Designing an antibody Fv against a Saprospirales N-acetyltransferase

The starting design is an antibody Fv modelled against helices and neighboring loops of an N-acetyltransferase from a Saprospirales bacterium. Nothing here is measured: every structure and outcome comes from a prediction model.

Target sequence: MKIQIREIKEYKLDPEMAAKIAYLLQGSFSGYPRGKHFLHQLPSFRLLAESKDTLEGHVAIHHRIISCGEMIYNIFGISDLCVTEKSRKTGIATDLMTKLEQMAVEAQIDFLVLVTNVHEFYAKNGFERAENVCRWVMVQNNKSLGLVRRRVEDGLMYKKLSDLDWPNGELDLMGHIF

Starting design: VH: EVQLVESGGGLVKPGGSLKLSCTASGFTFSSYAMSWVRQTPEKRLEWVAFINLKSDYIYYPDTVKGRFTISRDNAENTLYLQMSSLKSEDTAIYYCARVFRGTLDYWGLGTTLTVSS VL: DIQMTQSPSSLSASLGGRVTITCKASQDIVQAVAWYQHKPGKGPRLLIHYAYISQPGIPSRFSGSGSGRDYSFSISNLEPEDVATYYCLQYYDGFSFGAGTKLELK

Folding the sequences together gives this model.
């Protein structure tokens, strides 16, 4: 299987690819909204793993700043990492994450950040668990419901990419959770 | 300046045990994962252990699994490698290395372990 | 287990010259490759990571390139201080080193 990974900026995403992504997400995540290629907000860009005419894998990236006290951090928030059932255990998820980290290092991103319940996979890739209380905008059914302040239920993980240390205090995600 | 200083190497008979130490300075030790890497007499480099920031994720290659134990004391800025059931194949220079951006960005000078009769 | 096949095992070149060292991975490693310089009595020194990204403070005469399974490292304008053994490392899955290349000046 010949896999090519490409970046696509969200504003350049055409309806045909958006539909392919929505189909992949529906099959990958229980309860993902039918026909949607995002949950809370559109990402900044995506990495797509493709073979010929088939979308085999996907990850969405939310490029933003977050803060703790007076400090700000430049991050890539990672969401919706998935691979087709047929392509599982072929290393595509690792390929996507490896390419993403290379991009992040080159762009001088401080942290990769994500929420996951599959901690072992990410720990083997150098991510660390975090226990910070976070603030974020709650979004449901395309509506902002207000600010939430609590620990992330599934688990927050990060990977350090600069000389800045991960803060111990309360994190403001300065937007939706990813 | 990042500095990593290994100690505790020496001569040990087969089946013996030895504990290596690595003292870190010039960076926030508790913010970095760490590894041990060894160089064999044939000048081959071999990874031997990995430990994350909080010691809750630890990995070994099959060649040393069950015989070597990596640990760290973040309050003392020190990394350890406890080696037991030593074999002649374990003869090497052992390096302490910092893990950053997926790879090993700073290494110590190494400490020599010799396993022979 | 990912194998890194490094060549040549040794080479000799003139001051001011250029050399190229290669590593071939047993599988695609998506540019998760680093290059190290190792001198006797010192620890290895990281020069290049992610195939082509230089560490801070590394002279521009050191460079890396490649993709897929095939990677190259080059030194231009060779200086006496460049006499060393050079290693590649894959860090896509675990850590695996090439066998090393000993560089000497003529």
């Amino acid at each position: 299987m010949k896999i090519q990974i490409r970046e696509i900026k969200e504003y350049k995403l055409d309806p045909e690819m958006a539909a392919k992504i929505a189909y992949l997400l529906q099959g990958s995540f229980s309860g993902y909204p039918r026909g949607k290629h995002f949950l809370h907000q559109l990402p900044s860009f995506r990495l797509l793993a493709e073979s010929k005419d088939t979308l085999e894998g996907h990850v969405a990236i939310h490029h933003r700043i977050i803060s703790c006290g007076e400090m700000i951090y430049n991050i890539f928030g990672i969401s919706d990492l998935c691979v087709t059932e047929k392509s599982r255990k072929t290393g595509i998820a690792t390929d996507l994450m490896t390419k993403l980290e290379q991009m992040a290092v080159e762009a001088q991103i401080d942290f990769l950040v994500l929420v996951t319940n599959v901690h072992e996979f990410y720990a083997k890739n150098g991510f660390e668990r975090a226990e910070n209380v976070c603030r974020w905008v709650m979004v449901q059914n395309n509506k902002s419901l207000g600010l939430v302040r609590r620990r992330v239920e599934d688990g927050l993980m990060y990977k350090k990419l600069s000389d800045l240390d991960w803060p111990n205090g309360e994190l403001d995600l300065m937007g939706h959770i990813f | 300046e990042v500095q990593l200083v290994e100690s505790g190497g020496g001569l040990v008979k087969p089946g013996g045990s030895l504990k290596l130490s690595c003292t870190a300075s010039g960076f926030t030790f508790s913010s970095y994962a760490m590894s041990w890497v060894r160089q064999t007499p044939e000048k081959r480099l071999e990874w031997v252990a990995f430990i994350n920031l909080k010691s809750d994720y630890i990995y070994y290659p099959d060649t040393v699994k069950g015989r070597f134990t990596i640990s760290r004391d973040n309050a003392e800025n020190t990394l350890y490698l406890q080696m037991s059931s030593l074999k002649s194949e374990d003869t090497a220079i052992y390096y302490c290395a910092r893990v950053f951006r997926g790879t090993l960005d700073y290494w110590g000078l190494g400490t020599t372990l010799t396993v022979s009769s | 287990d990912i194998q890194m096949t490094q060549s040549p095992s040794s080479l000799s070149a003139s001051l001011g010259g250029r050399v190229t060292i290669t590593c071939k991975a047993s599988q695609d490693i998506v540019q998760a490759v680093a290059w190290y310089q190792h001198k006797p009595g010192k620890g290895p020194r990281l020069l290049i990571h992610y195939a082509y990204i230089s560490q801070p403070g590394i002279p521009s005469r050191f460079s890396g390139s490649g993709s897929g399974r095939d990677y190259s490292f080059s030194i231009s304008n060779l200086e006496p201080e460049d006499v060393a053994t050079y290693y590649c490392l894959q860090y896509y899955d675990g850590f695996s080193f090439g066998a090393g290349t000993k560089l000497e000046l003529k």

Binder residues carry H: for the heavy chain or L: for the light chain, and target residues have no prefix. Numbering is sequential along each chain.

The light chain lies along a target helix, with L:Y92 and L:V30 around D95 and T98, and L:Q31, L:Y50, L:Y52 and L:I53 covering the stretch from E101 to E106. In the heavy chain, CDR-H2 meets A123, K124 and E128, while CDR-H1 and CDR-H3 rest on the segment from K160 to D165. Each candidate is made from the best design so far, called the reference, and compared with it.

Candidate 1. The edit is Y to N at position L:50, in CDR-L2, and its predicted effect is strongly negative. The tyrosine hydrogen-bonds to E101 and packs against E101, Q102 and V105, while its backbone bonds to Q102. With asparagine, the model finds no reliable placement for the binder. Asparagine can form hydrogen bonds, but probably lacks the reach and broad face needed to cover this part of the helix.

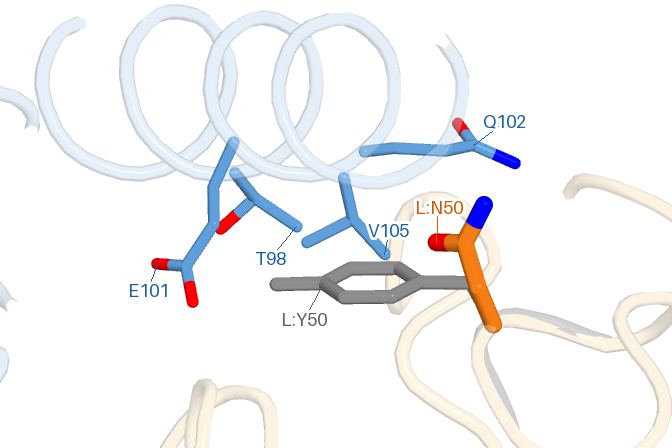
Y to N at L:50 is overlaid on the reference pose, with the old side chain in gray, the new one in orange and target residues T98, E101, Q102 and V105 in blue. Only one of the repeated predictions is pictured each time, with dashes for its possible hydrogen bonds; the text counts only contacts that most of the models share.

Candidate 2. N to V at position H:52 comes with Y to Q at position L:92, and the calculation heavily disfavors the pair. H:N52 packs on E128 and hydrogen-bonds to it, a bond that valine's side chain cannot make. L:Y92 lies against T94, D95 and T98 and bonds to D95 and the G91 backbone, so glutamine gives up a well-used ring. The pose becomes uncertain, and either edit could be responsible.

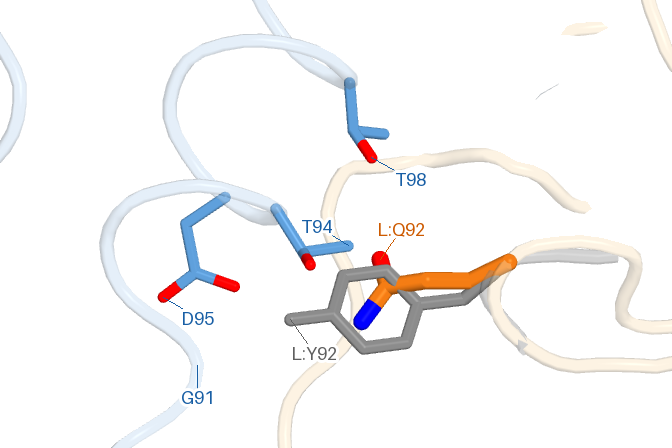
Y to Q at L:92 is overlaid on the reference pose beside G91, T94, D95 and T98.

Candidate 3. G to S at position H:102, in CDR-H3, is expected to help. Glycine only grazes E101, whereas serine hydrogen-bonds to both E101 and K159. A hydroxyl can donate to a carboxylate and accept from an ammonium group, which plausibly suits a site between opposite charges. Elsewhere, H:Y57 picks up packing on R129. This candidate becomes the reference.

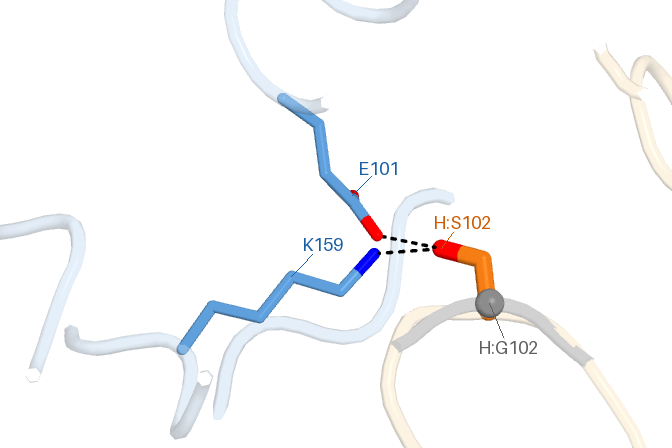
G to S at H:102 is shown with E101 and K159.

Candidate 4. Two edits, K to G at position H:54 and S to D at position H:102, together have a large negative predicted effect. The lysine only brushes R129 and E131, while the serine holds the two new hydrogen bonds. No dependable pose emerges. Aspartate might suit K159, but it would put a negative charge beside E101, and glycine may loosen CDR-H2. These explanations cannot be separated here.

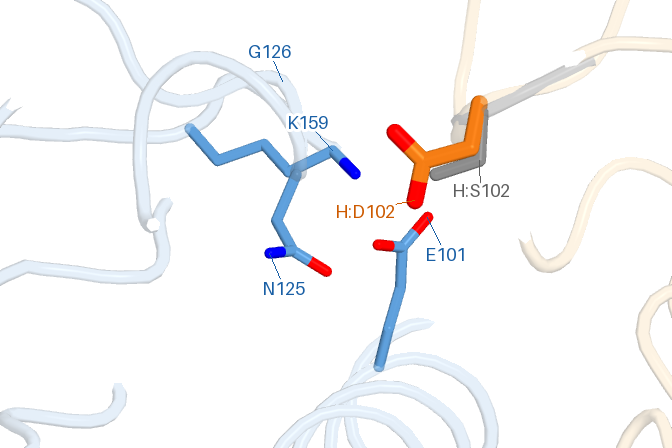
S to D at H:102 is overlaid on the reference pose near E101, N125, G126 and K159.

Candidate 5. D to E at position H:56, in CDR-H2, is expected to hurt badly. The aspartate sits close to the like-charged E128, and glutamate keeps that charge on a longer arm. The binder shifts, and H:E56 instead bonds to the target's histidine H40 and, backbone to backbone, to N141. Packing is lost between H:Y57 and R129, H:F100 and K160, and H:R101 and L161. New hydrogen bonds are no sign of progress when they come with a displaced interface.

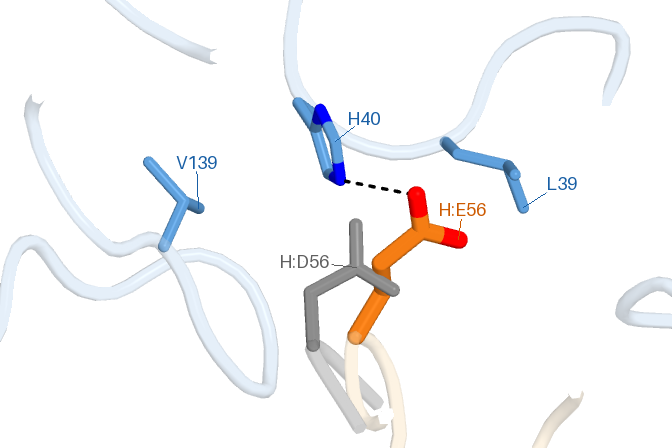
D to E at H:56 is shown near L39, H40 and V139, with the old binder overlaid on the new pose.

Candidate 6. The calculation strongly disfavors L to F at position H:53. Leucine packs against E128, but with phenylalanine the binder has no convincing position. Both side chains are hydrophobic, so shape is the likelier problem: a wider, rigid ring may not fit here.

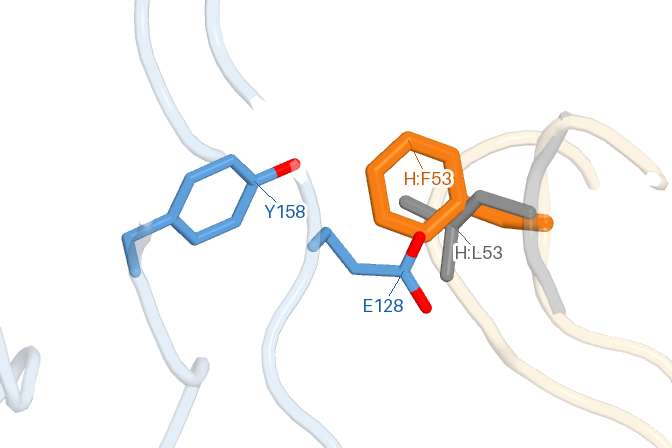
L to F at H:53 is overlaid on the reference pose beside E128 and Y158.

Candidate 7. For S to W at position H:31 combined with R to Y at position H:101, the predicted effect is sharply negative. The serine hydrogen-bonds to D165, and the arginine packs on V105 and L161. Both give way to bulky rings, and the model cannot place the binder with confidence. Crowding is plausible at either site, as is the cost of losing a positive charge near an acidic surface.

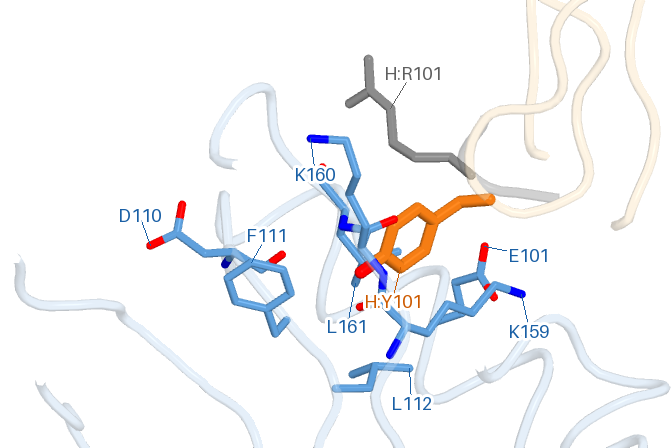
R to Y at H:101 is overlaid on the reference pose among residues including E101, K159, K160 and L161.

Candidate 8. F to W at position H:100, in CDR-H3, is expected to hurt considerably. Phenylalanine lies against K160, L161 and S162, and tryptophan leaves the pose unresolved. Since aromatic character is retained, the likely inference is that this site has little room for a second ring.

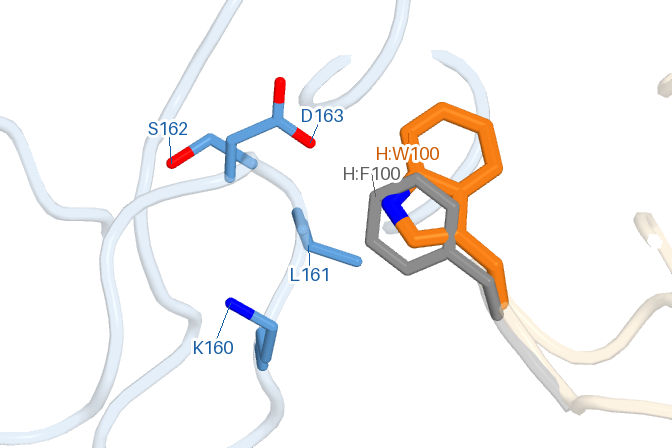
F to W at H:100 is overlaid on the reference pose along K160, L161, S162 and D163.

Candidate 9. Y to W at position H:32 and V to M at position L:30 are jointly favored by the calculation. Tryptophan packs on K160 as tyrosine does, perhaps giving the lysine's carbon chain a broader surface. Methionine keeps valine's contacts with D95 and T98 but not K99. Backbone hydrogen bonds appear from H:L53 to E128 and from L:Y50 to Q102, while H:Y57 leaves R129 and H:F100 leaves K160. This exchange does not clearly explain the gain, and neither edit can take the credit alone. Both enter the reference.

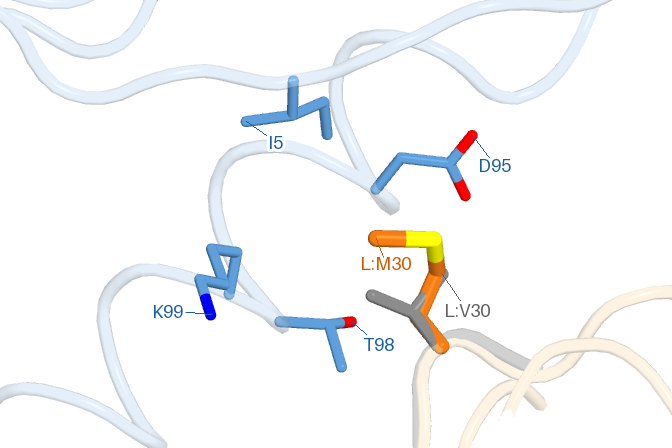
V to M at L:30 is shown with I5, D95, T98 and K99.

Candidate 10. Y to I at position H:59, paired with S to G at position H:102, has a strongly negative predicted effect. The first removes a ring that packs on K124, and the second removes the hydroxyl that bonds to E101 and K159. No trustworthy pose remains. The starting design holds its pose with glycine at H:102, which casts suspicion on the isoleucine without isolating it.

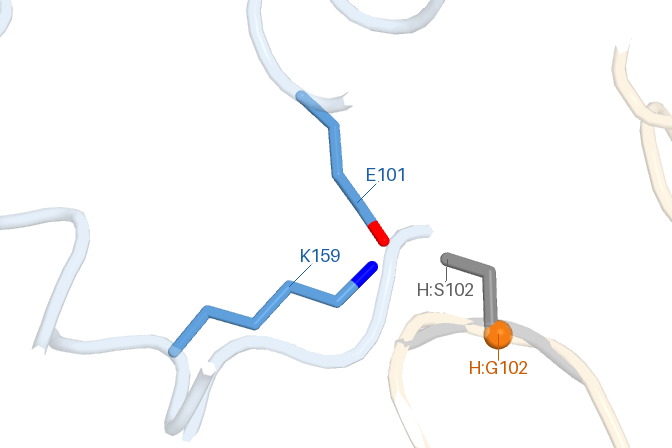
S to G at H:102 is overlaid on the reference pose beside E101 and K159.

Candidate 11. R to L at position H:101 is expected to hurt. Leucine preserves the packing on V105 and L161 and adds E101, but cannot make arginine's hydrogen bond to the L161 backbone. H:S102 also loses its bond to E101, and H:Y57 replaces H:Y59 on K124. New contacts with D163, a salt bridge from H:R98 and packing from H:W32, do not compensate. The position seems to need a polar tip as well as a carbon chain.

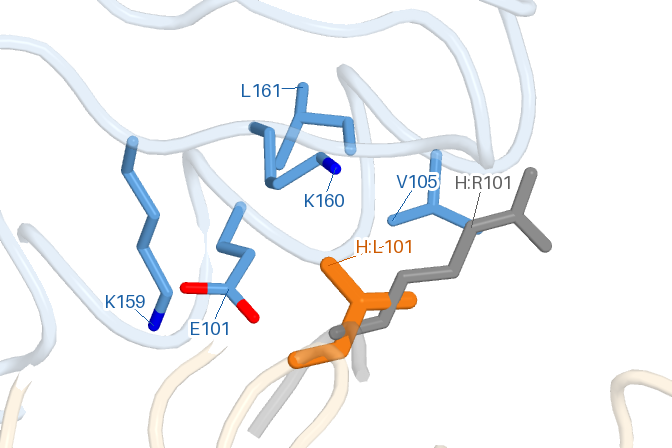
R to L at H:101 is shown with E101, V105, K159, K160 and L161.

Candidate 12. Y to T at position H:59 is heavily disfavored by the calculation. Tyrosine packs on K124, whereas threonine makes no lasting contact with the target. The binder moves, losing the backbone bonds from H:L53 to E128 and L:Y50 to Q102, along with the packing of L:Y92 on D95. As with isoleucine in candidate 10, a short branched side chain probably cannot replace the ring's reach.

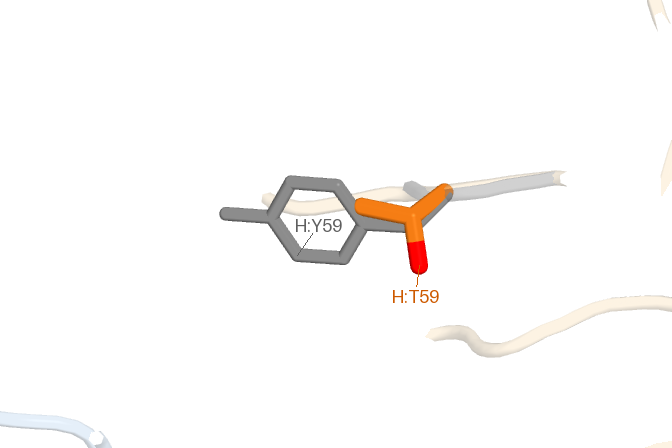
Y to T at H:59 is shown with the old binder overlaid on the new pose and no target residue near enough to draw.

Candidate 13. The predicted effect of A to Q at position H:33, in CDR-H1, is positive. Alanine has no consistent contact, while glutamine hydrogen-bonds to E128 and the G126 backbone. Its length apparently bridges a gap, bringing a neutral amide to partners that can accept hydrogen bonds. The edit is carried forward.

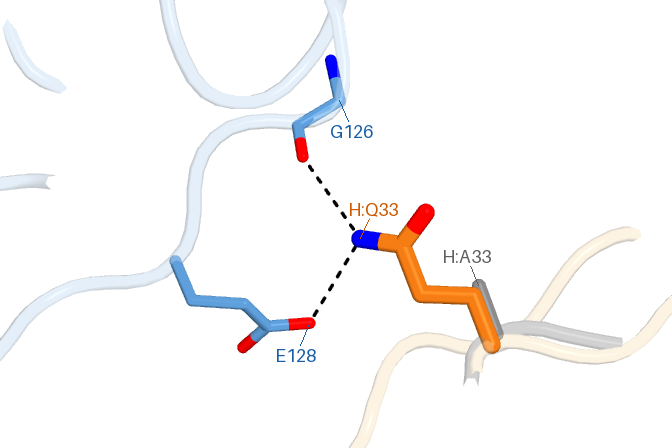
A to Q at H:33 is shown with G126 and E128.

Candidate 14. K to A at position H:54 is expected to make essentially no difference. Lysine skims R129 and alanine skims E128, so neither appears to contribute much. This suggests that losing the lysine side chain is not, by itself, the trouble in candidate 4. The reference keeps its lysine.

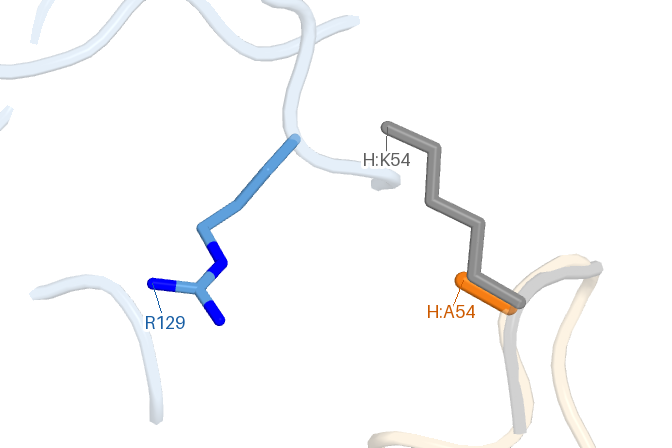
K to A at H:54 is shown beside R129.

Candidate 15. Y to R at position H:57 carries a large negative predicted effect. In the reference, the tyrosine packs on A123 and R129; with arginine, the model settles on no reliable pose. Losing the ring and placing a positive charge near R129 and K124 could both contribute.

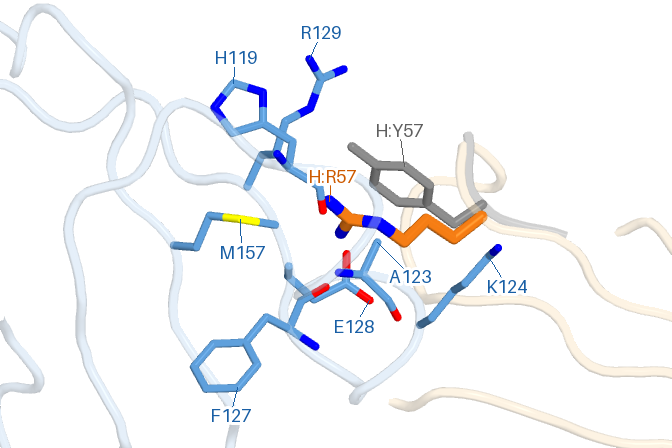
Y to R at H:57 is overlaid on the reference pose among residues including A123, K124, E128 and R129.

The best design is candidate 13, which the calculation strongly favors over the start and models with a confident interface. It carries G to S at position H:102, Y to W at position H:32, V to M at position L:30 and A to Q at position H:33.

Final design: VH: EVQLVESGGGLVKPGGSLKLSCTASGFTFSSWQMSWVRQTPEKRLEWVAFINLKSDYIYYPDTVKGRFTISRDNAENTLYLQMSSLKSEDTAIYYCARVFRSTLDYWGLGTTLTVSS VL: DIQMTQSPSSLSASLGGRVTITCKASQDIMQAVAWYQHKPGKGPRLLIHYAYISQPGIPSRFSGSGSGRDYSFSISNLEPEDVATYYCLQYYDGFSFGAGTKLELK

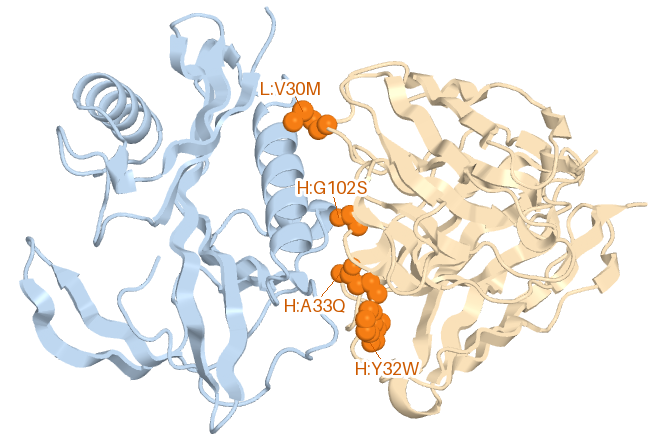
The whole final complex is shown with the target in pale blue, the binder in pale orange and the side chains that differ from the start as orange spheres.

Against this target, the predictions favor keeping aromatic rings on the helical surface: L:Y50 over E101 and Q102, H:Y57 by A123, and H:Y59 on K124. L:Y92 also makes extensive contacts around D95, although it is never edited alone. They favor phenylalanine at H:100 and arginine at H:101 around L161, and leucine at H:53 against E128. H:W32 and L:M30 are supported as a pair, while H:54 tolerates alanine.

The most readily explained predicted gains come from giving small, underused positions neutral hydrogen-bonding groups: serine at H:102 for E101 and K159, and glutamine at H:33 for G126 and E128. The predictions argue against trading the interface tyrosines for shorter or charged residues, enlarging H:53 or H:100, lengthening the acid at H:56, or removing the polar tip of H:101.